User: The target is a bacterial four helix bundle protein.

Target sequence: MAAASSQEIRPPQSEIQNSKLSPEAMKARTKQFALRIIRVVQALPERNRTADVIGRQLLRAGTSVGANYRAACRAKSRADFISKMGTVEEEADEVLYWMELLIESNLVKKEKLESLMAEGHEIVAIIVSSINTARHGPRKN

Starting minibinder: MTKHERRIEELQNQAIDVYYRAKKYGMPKEEALRLLGEVEAAADDAWDKVKNLPGAKKARKQVNNVQNLIEFFKSFLSFGKVLNN

Folding the sequences together gives this model.
């Protein structure tokens, strides 16, 4: 497994991949986000119709963020990438909405979701930035 | 929504229902794994119908999501591995 094709002359890989937008880092990050969402769903109150409704939606949207991100990384064109990343944005925003409803309906304490919601907001911001870059090219500044 | 997209959404709901009932309402894990296997087989059949179908890009993505979801659910039920503290 020699990954020595043309990279040995350039700066070390770590310097190039210090970007928070690295595809490999984001694949791992969105996978961990999904797993944390699954844990929230598992902890929801039993025999509670509202929790069941929200939990099923959160489970779907939360697992879909990572799946759609991985698909976007395999896009075959710039337009395809933008379209797939739009779906990632929608699913990530939907996750945040369901978590807000869990808090506002008193099904989960706000303190238990603060870190996860902060991560969700960061994921959305990264996705939006990626879409903007794809539409307009990297910023020169 | 196409006929294929509706079918795939139904399969997703079935997988979610099985897993949710297993975790919340005590369905035995062996039964849950069997039912997830049935949904997985149906998802594989749905894939065959859309994998080469022009204009079915959304349906193909939906099937992949369902397949990945089922694999996560089966892993958590079979090995008891979840995110521990």
């Amino acid at each position: 497994m020699a990954a020595a094709s043309s990279q040995e002359i350039r700066p070390p890989q770590s310097e190039i991949q210090n970007s928070k937008l690295s595809p490999e880092a984001m694949k791992a990050r969105t996978k961990q986000f999904a797993l944390r969402i699954i844990r929230v769903v598992q902890a929801l109150p039993e025999r509670n119709r509202t929790a069941d409704v929200i939990g099923r939606q959160l489970l779907r949207a939360g697992t879909s963020v990572g799946a759609n991100y991985r698909a976007a990384c395999r896009a075959k064109s710039r337009a395809d990438f933008i379209s797939k990343m739009g779906t990632v944005e929608e699913e990530a925003d939907e996750v945040l909405y369901w978590m807000e409803l869990l808090i506002e309906s008193n099904l989960v304490k706000k303190e238990k979701l603060e870190s996860l919601m902060a991560e969700g907001h960061e994921i959305v911001a990264i996705i939006v930035s990626s879409i903007n870059t794809a539409r307009h090219g990297p910023r020169k500044n | 929504m196409t006929k294929h997209e509706r079918r795939i959404e139904e399969l997703q709901n079935q997988a979610i229902d099985v897993y949710y009932r297993a975790k919340k309402y005590g369905m035995p894990k062996e039964e849950a794994l069997r039912l997830l296997g049935e949904v997985e087989a149906a998802a594989d059949d749905a894939w065959d119908k859309v994998k080469n179908l022009p204009g079915a890009k959304k349906a193909r993505k939906q099937v992949n999501n369902v397949q990945n979801l089922i694999e996560f659910f089966k892993s958590f039920l079979s090995f008891g591995k979840v995110l521990n503290n």

All structures and binding effects here are computed, not measured. What does F79E do in the binder?

Advisor: F79E ranks better and becomes the baseline. F79, in helix 3, has no steady target contact, while E79 just grazes the target's K31. A carboxylate probably suits this lysine's surroundings better than an unused aromatic ring. The binder's K23 also gains a backbone hydrogen bond to target Q42.

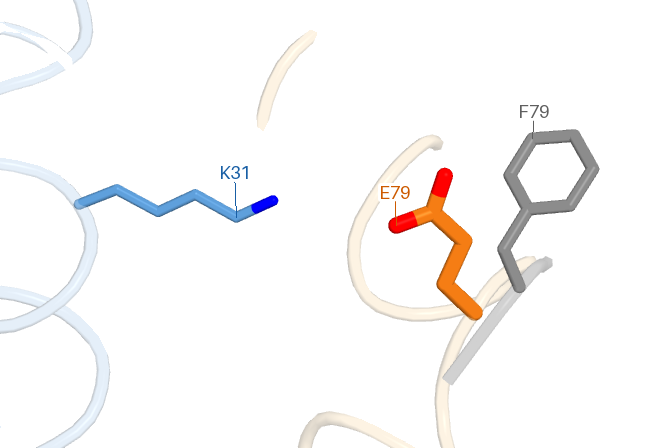
F79E beside target K31, with the old side chain gray, the new one orange and target residues blue. Only one of the repeated predictions is pictured each time, with dashes for its possible hydrogen bonds; the text follows the consensus of the predictions, so the two can differ.

User: What about D17E, K24A and N85Q together?

Advisor: This variant ranks far worse, so the baseline stays. Before the mutations, helix 1's D17 forms a salt bridge with target R56, K24 hydrogen-bonds to the target backbone at V41, Q42 and L44, and loop residue N85 brushes target R39. The variant cannot be placed reliably on the target. Alanine cannot make lysine's side-chain bonds, but the mutations' separate effects are unresolved.

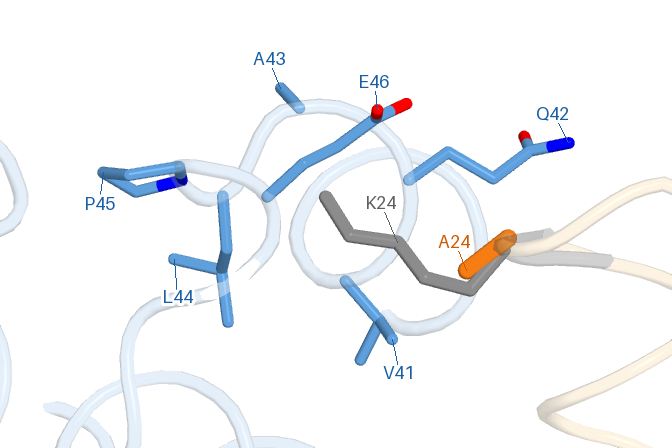
K24A overlaid on the baseline pose, near target residues V41 to E46.

User: How do Y20V, L69E and F73D fare?

Advisor: They are predicted to weaken binding greatly and are dropped. In the baseline, Y20 on helix 1 lies against target V41, D52, G55, R56 and L59 and hydrogen-bonds to D52, while L69 and F73 on helix 3 cover target T63. No dependable bound arrangement emerges for the variant. Burying two carboxylates there could be costly, though no mutation is isolated.

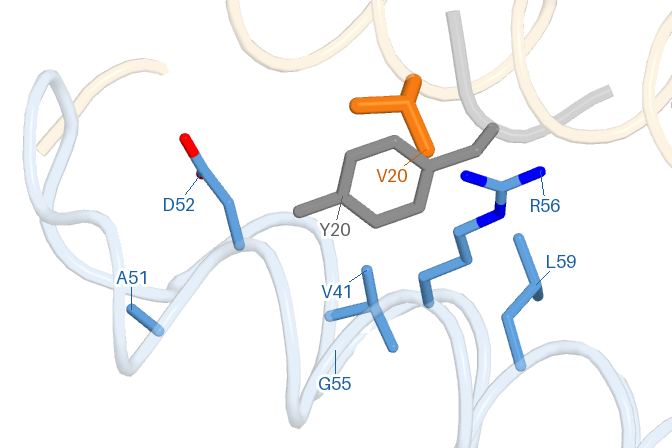
Y20V among target V41, D52, R56 and L59.

User: And K24E alone?

Advisor: K24E ranks far worse, and the baseline keeps its lysine. The variant's position on the target is uncertain, so only the old contacts offer an explanation. Lysine can donate hydrogen bonds to the backbone carbonyls of target V41, Q42 and L44, where a helix gives way to a loop. Glutamate cannot, and its negative charge probably suits those oxygens poorly.

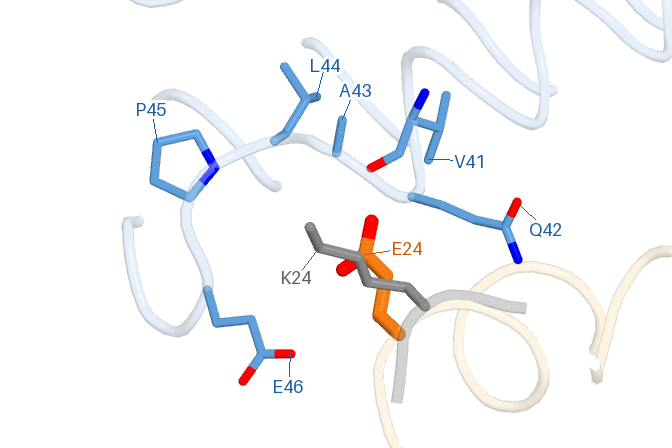
K24E overlaid on the baseline pose, beside target V41, Q42, L44 and E46.

User: What happens with Y19F?

Advisor: Y19F is predicted to strengthen binding and joins the baseline. Both rings reach from helix 1 to target I38 and L59, so removing the hydroxyl plausibly gives a better match to this hydrophobic patch. The gain comes despite the binder's L83 losing contact with target L35.

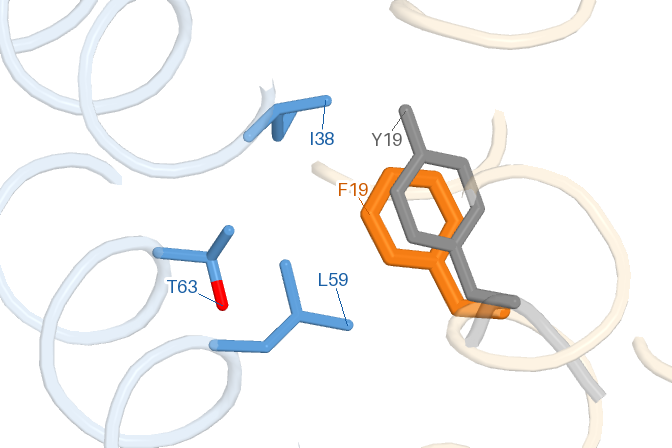
Y19F with target I38, L59 and T63.

User: What about combining Y20H, E71K and F72W?

Advisor: That combination ranks worse and is set aside. H20 retains only target L59 from tyrosine's contacts. On helix 3, E71K replaces a salt bridge to target R74 with neighboring positive charges. W72 still meets target A34, T63 and A67, but loses G66 and R70. Any of these changes could contribute.

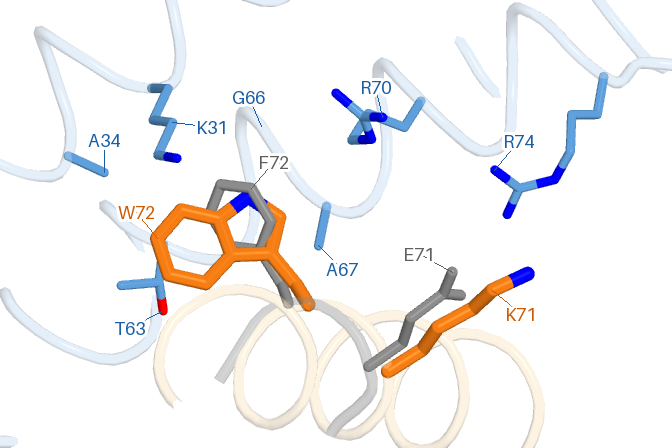
F72W and E71K near target A34, T63, A67, R70 and R74.

User: How does F19V compare?

Advisor: F19V ranks about the same, so F19 stays. Valine keeps target L59 but no longer reaches I38. Elsewhere, binder Q12 gains contact with target R60, and binder F72 loses target G66. A nonpolar side chain seems sufficient at position 19, with or without a ring.

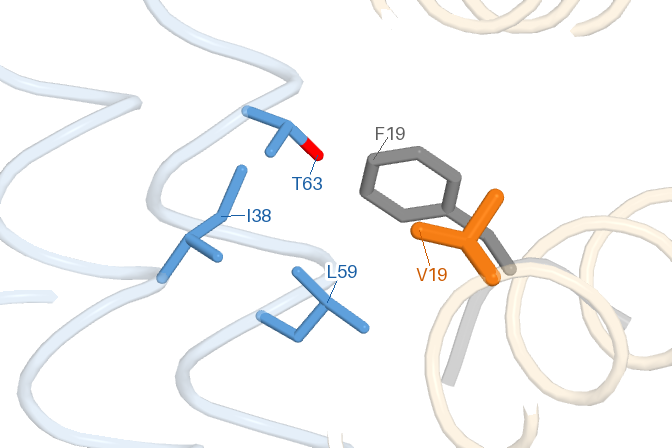
F19V with target I38, L59 and T63.

User: What does F76L do?

Advisor: F76L ranks better and is carried forward. On helix 3, F76 touches target K31, A34, L35 and I38, whereas leucine touches only K31. Binder Q12 also picks up target R60. The smaller side chain may let the helices settle more comfortably, but the contacts alone do not explain the improvement.

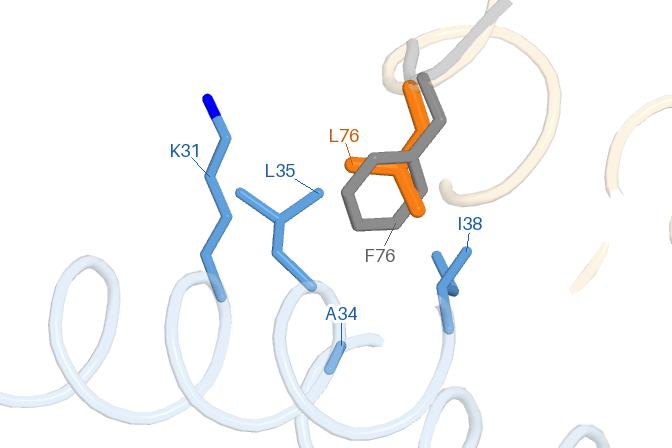
F76L facing target K31, A34, L35 and I38.

User: And F72L?

Advisor: F72L is predicted to weaken binding, leaving the baseline unchanged. The phenyl ring spreads across target A34, T63, G66, A67 and R70, while leucine reaches only T63 and A67. Binder L76 also loses target K31. The small target residues here appear to leave a hollow that a flat ring fills better.

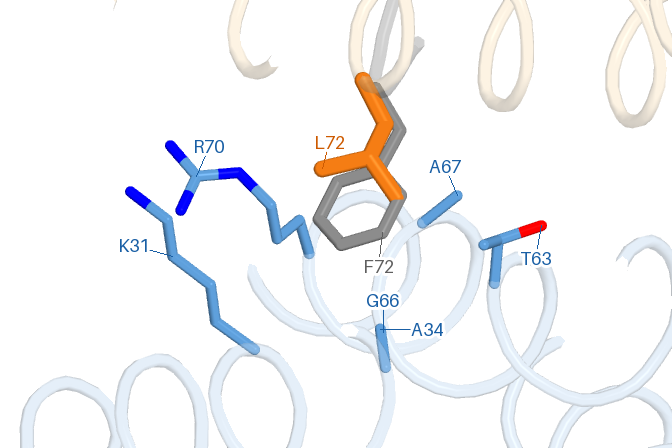
F72L against target A34, T63, G66, A67 and R70.

User: What comes of I16W, K23L and F73S?

Advisor: The variant ranks far worse and is not kept. On helix 1, W16 and L23 retain the old contacts and each add target L59, while S73 loses target T63. Binder V82 gains target I38 and Q42, but the binder's Q12, F19 and K61 lose target R60, I38 and T87, respectively. Lost hydrophobic cover at 73 or extra bulk at 16 might shift the fit, though neither is tested alone.

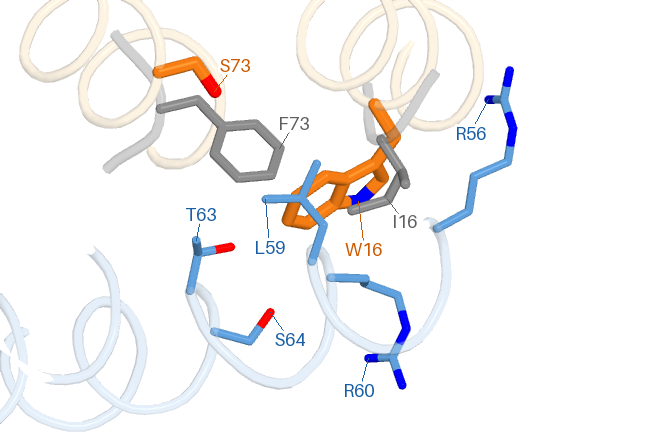
I16W and F73S near target R56, L59, R60, T63 and S64.

User: How about K24A, F73L and E79F?

Advisor: Together they are predicted to weaken binding sharply, so the baseline holds. A24 has no steady contact, giving up the bonds to the target backbone. F79 only skims target K31, with which E79 forms a salt bridge in the baseline. L73 still rests on target T63, but the binder's Y25, N68 and L69 each lose an interaction. The missing polar bonds at 24 and 79 are likely causes, consistent with the single mutations there.

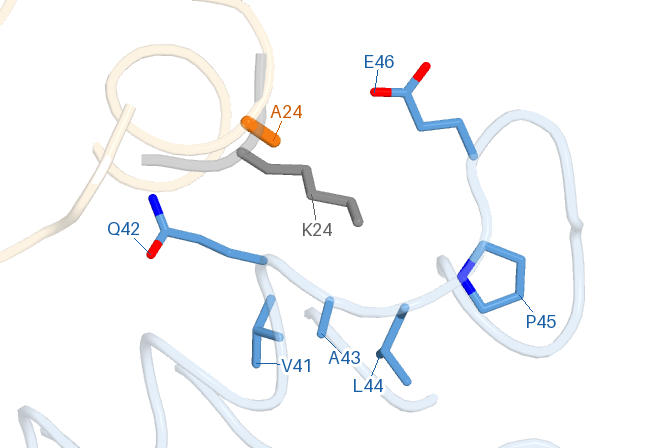
K24A beside target V41, Q42, L44 and E46.

User: What is the effect of F72H?

Advisor: F72H ranks far worse, and F72 remains. Like leucine, histidine keeps target T63 and A67 but loses A34, G66 and R70. Binder Y20 gains target G55, which does not compensate. Histidine is smaller and more polar than phenylalanine, so it probably fills the hollow poorly and costs more to remove from water.

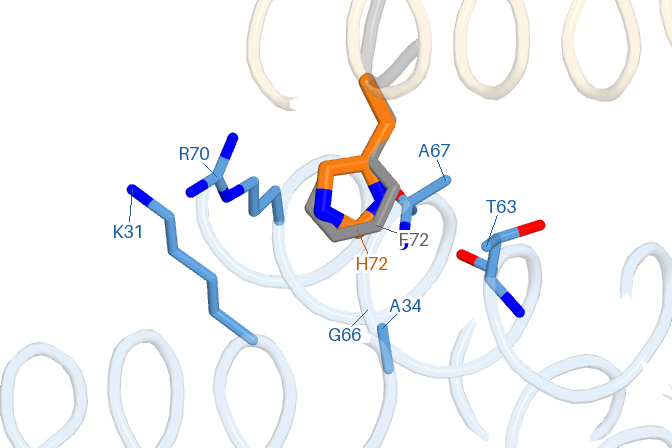
F72H against target A34, T63, G66, A67 and R70.

User: And Y20R?

Advisor: Y20R ranks worse and is discarded. Arginine keeps target L59, loses the hydrogen bond to D52 and brings a positive charge close to R56. Binder K24 gains a salt bridge to target E46 but loses its bonds to V41 and Q42, and binder K23 leaves target I38. Charge repulsion may be unsettling this end of helix 1.

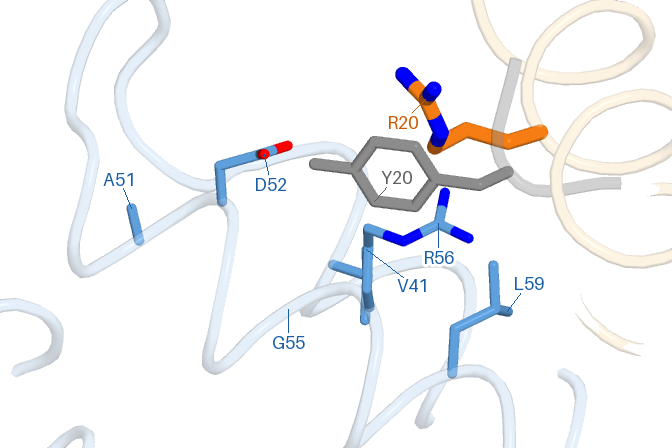
Y20R among target V41, D52, R56 and L59.

User: What does Y20V do by itself?

Advisor: Y20V leaves predicted binding about unchanged, and the baseline retains Y20. Valine touches only target L59, which binder F73 now also reaches. Binder K24 loses its bond to target Q42, and binder L69 loses target S64. Tyrosine's broad contacts therefore seem dispensable. This points toward L69E or F73D as the trouble in the earlier combination, although the baseline has since changed.

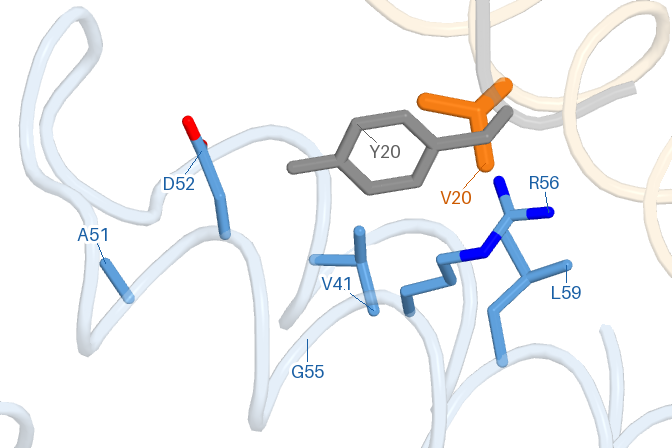
Y20V with target V41, D52, G55, R56 and L59.

User: What about I8A, I16V and K23T?

Advisor: This variant ranks better, and all three helix 1 mutations enter the baseline. Position 8 has no steady target contact either way. V16 keeps target R60, and T23 keeps both target I38 and the backbone hydrogen bond to Q42. Binder K61 gains a hydrogen bond to target S83, while binder K81 meets target L35 but approaches the like-charged K31. Shorter side chains may allow a small repositioning, but no single mutation can take the credit.

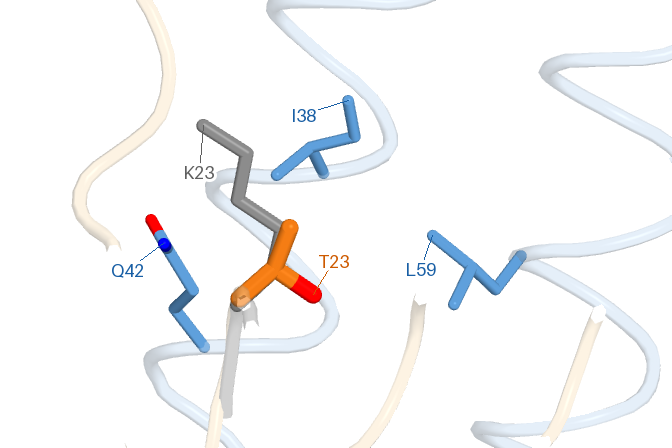
K23T near target I38, Q42 and L59.

User: How does Y20W fare?

Advisor: Y20W ranks level with the baseline and is not adopted. Tryptophan covers target V41, D52, R56 and L59 as tyrosine does, adding G55 but losing the hydrogen bond to D52. As with valine, that bond appears optional.

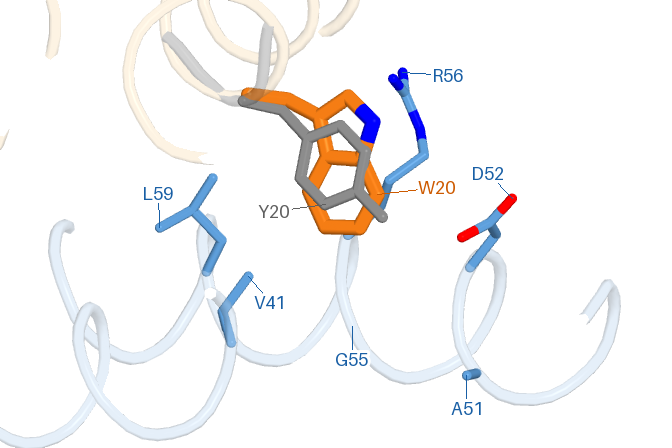
Y20W among target V41, D52, G55, R56 and L59.

User: And F73L alone?

Advisor: F73L makes little difference to predicted binding, so F73 stays. Either side chain lies against target T63, although binder N68 loses target A67 in the variant. Leucine seems to provide enough hydrophobic cover, which further implicates K24A and E79F in the earlier variant containing all three.

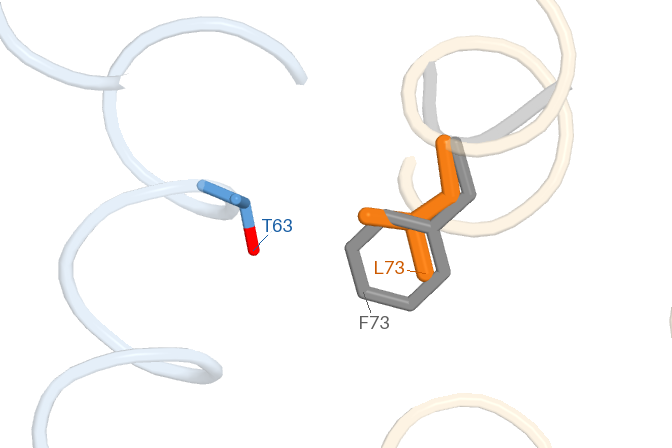
F73L beside target T63.

User: Which design ranks best overall?

Advisor: The design carrying I8A, I16V, Y19F, K23T, F76L and F79E. It ranks far better than the start, and its interface is predicted with confidence.

Its sequence: MTKHERRAEELQNQAVDVFYRATKYGMPKEEALRLLGEVEAAADDAWDKVKNLPGAKKARKQVNNVQNLIEFFKSLLSEGKVLNN

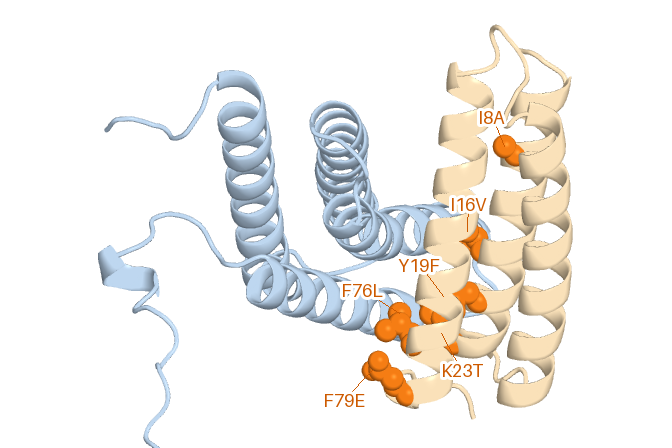
The final complex, with the target pale blue, the binder pale orange and side chains that differ from the start as orange spheres.

User: What does this target want from a binder?

Advisor: The predictions most clearly favor two anchors. One is lysine at binder position 24, donating hydrogen bonds to the target backbone at V41, Q42 and L44. The other is phenylalanine at 72, lying across target A34, T63, G66, A67 and R70.

Around them, they favor glutamate at 79 and leucine at 76, both beside target K31, and a nonpolar residue at 19 near target L59. Position 20 accepts tyrosine, tryptophan or valine, and 73 accepts phenylalanine or leucine. The binder's A8, V16 and T23 are favored as a group. Its D17 and E71 pair with target R56 and R74 and seem worth retaining, though neither is mutated alone.

The predictions disfavor replacing K24, putting leucine or histidine at 72, and placing arginine at 20 near target R56. Polar residues at 69 and 73 and lysine at 71 also look risky, but that evidence comes only from combined mutations.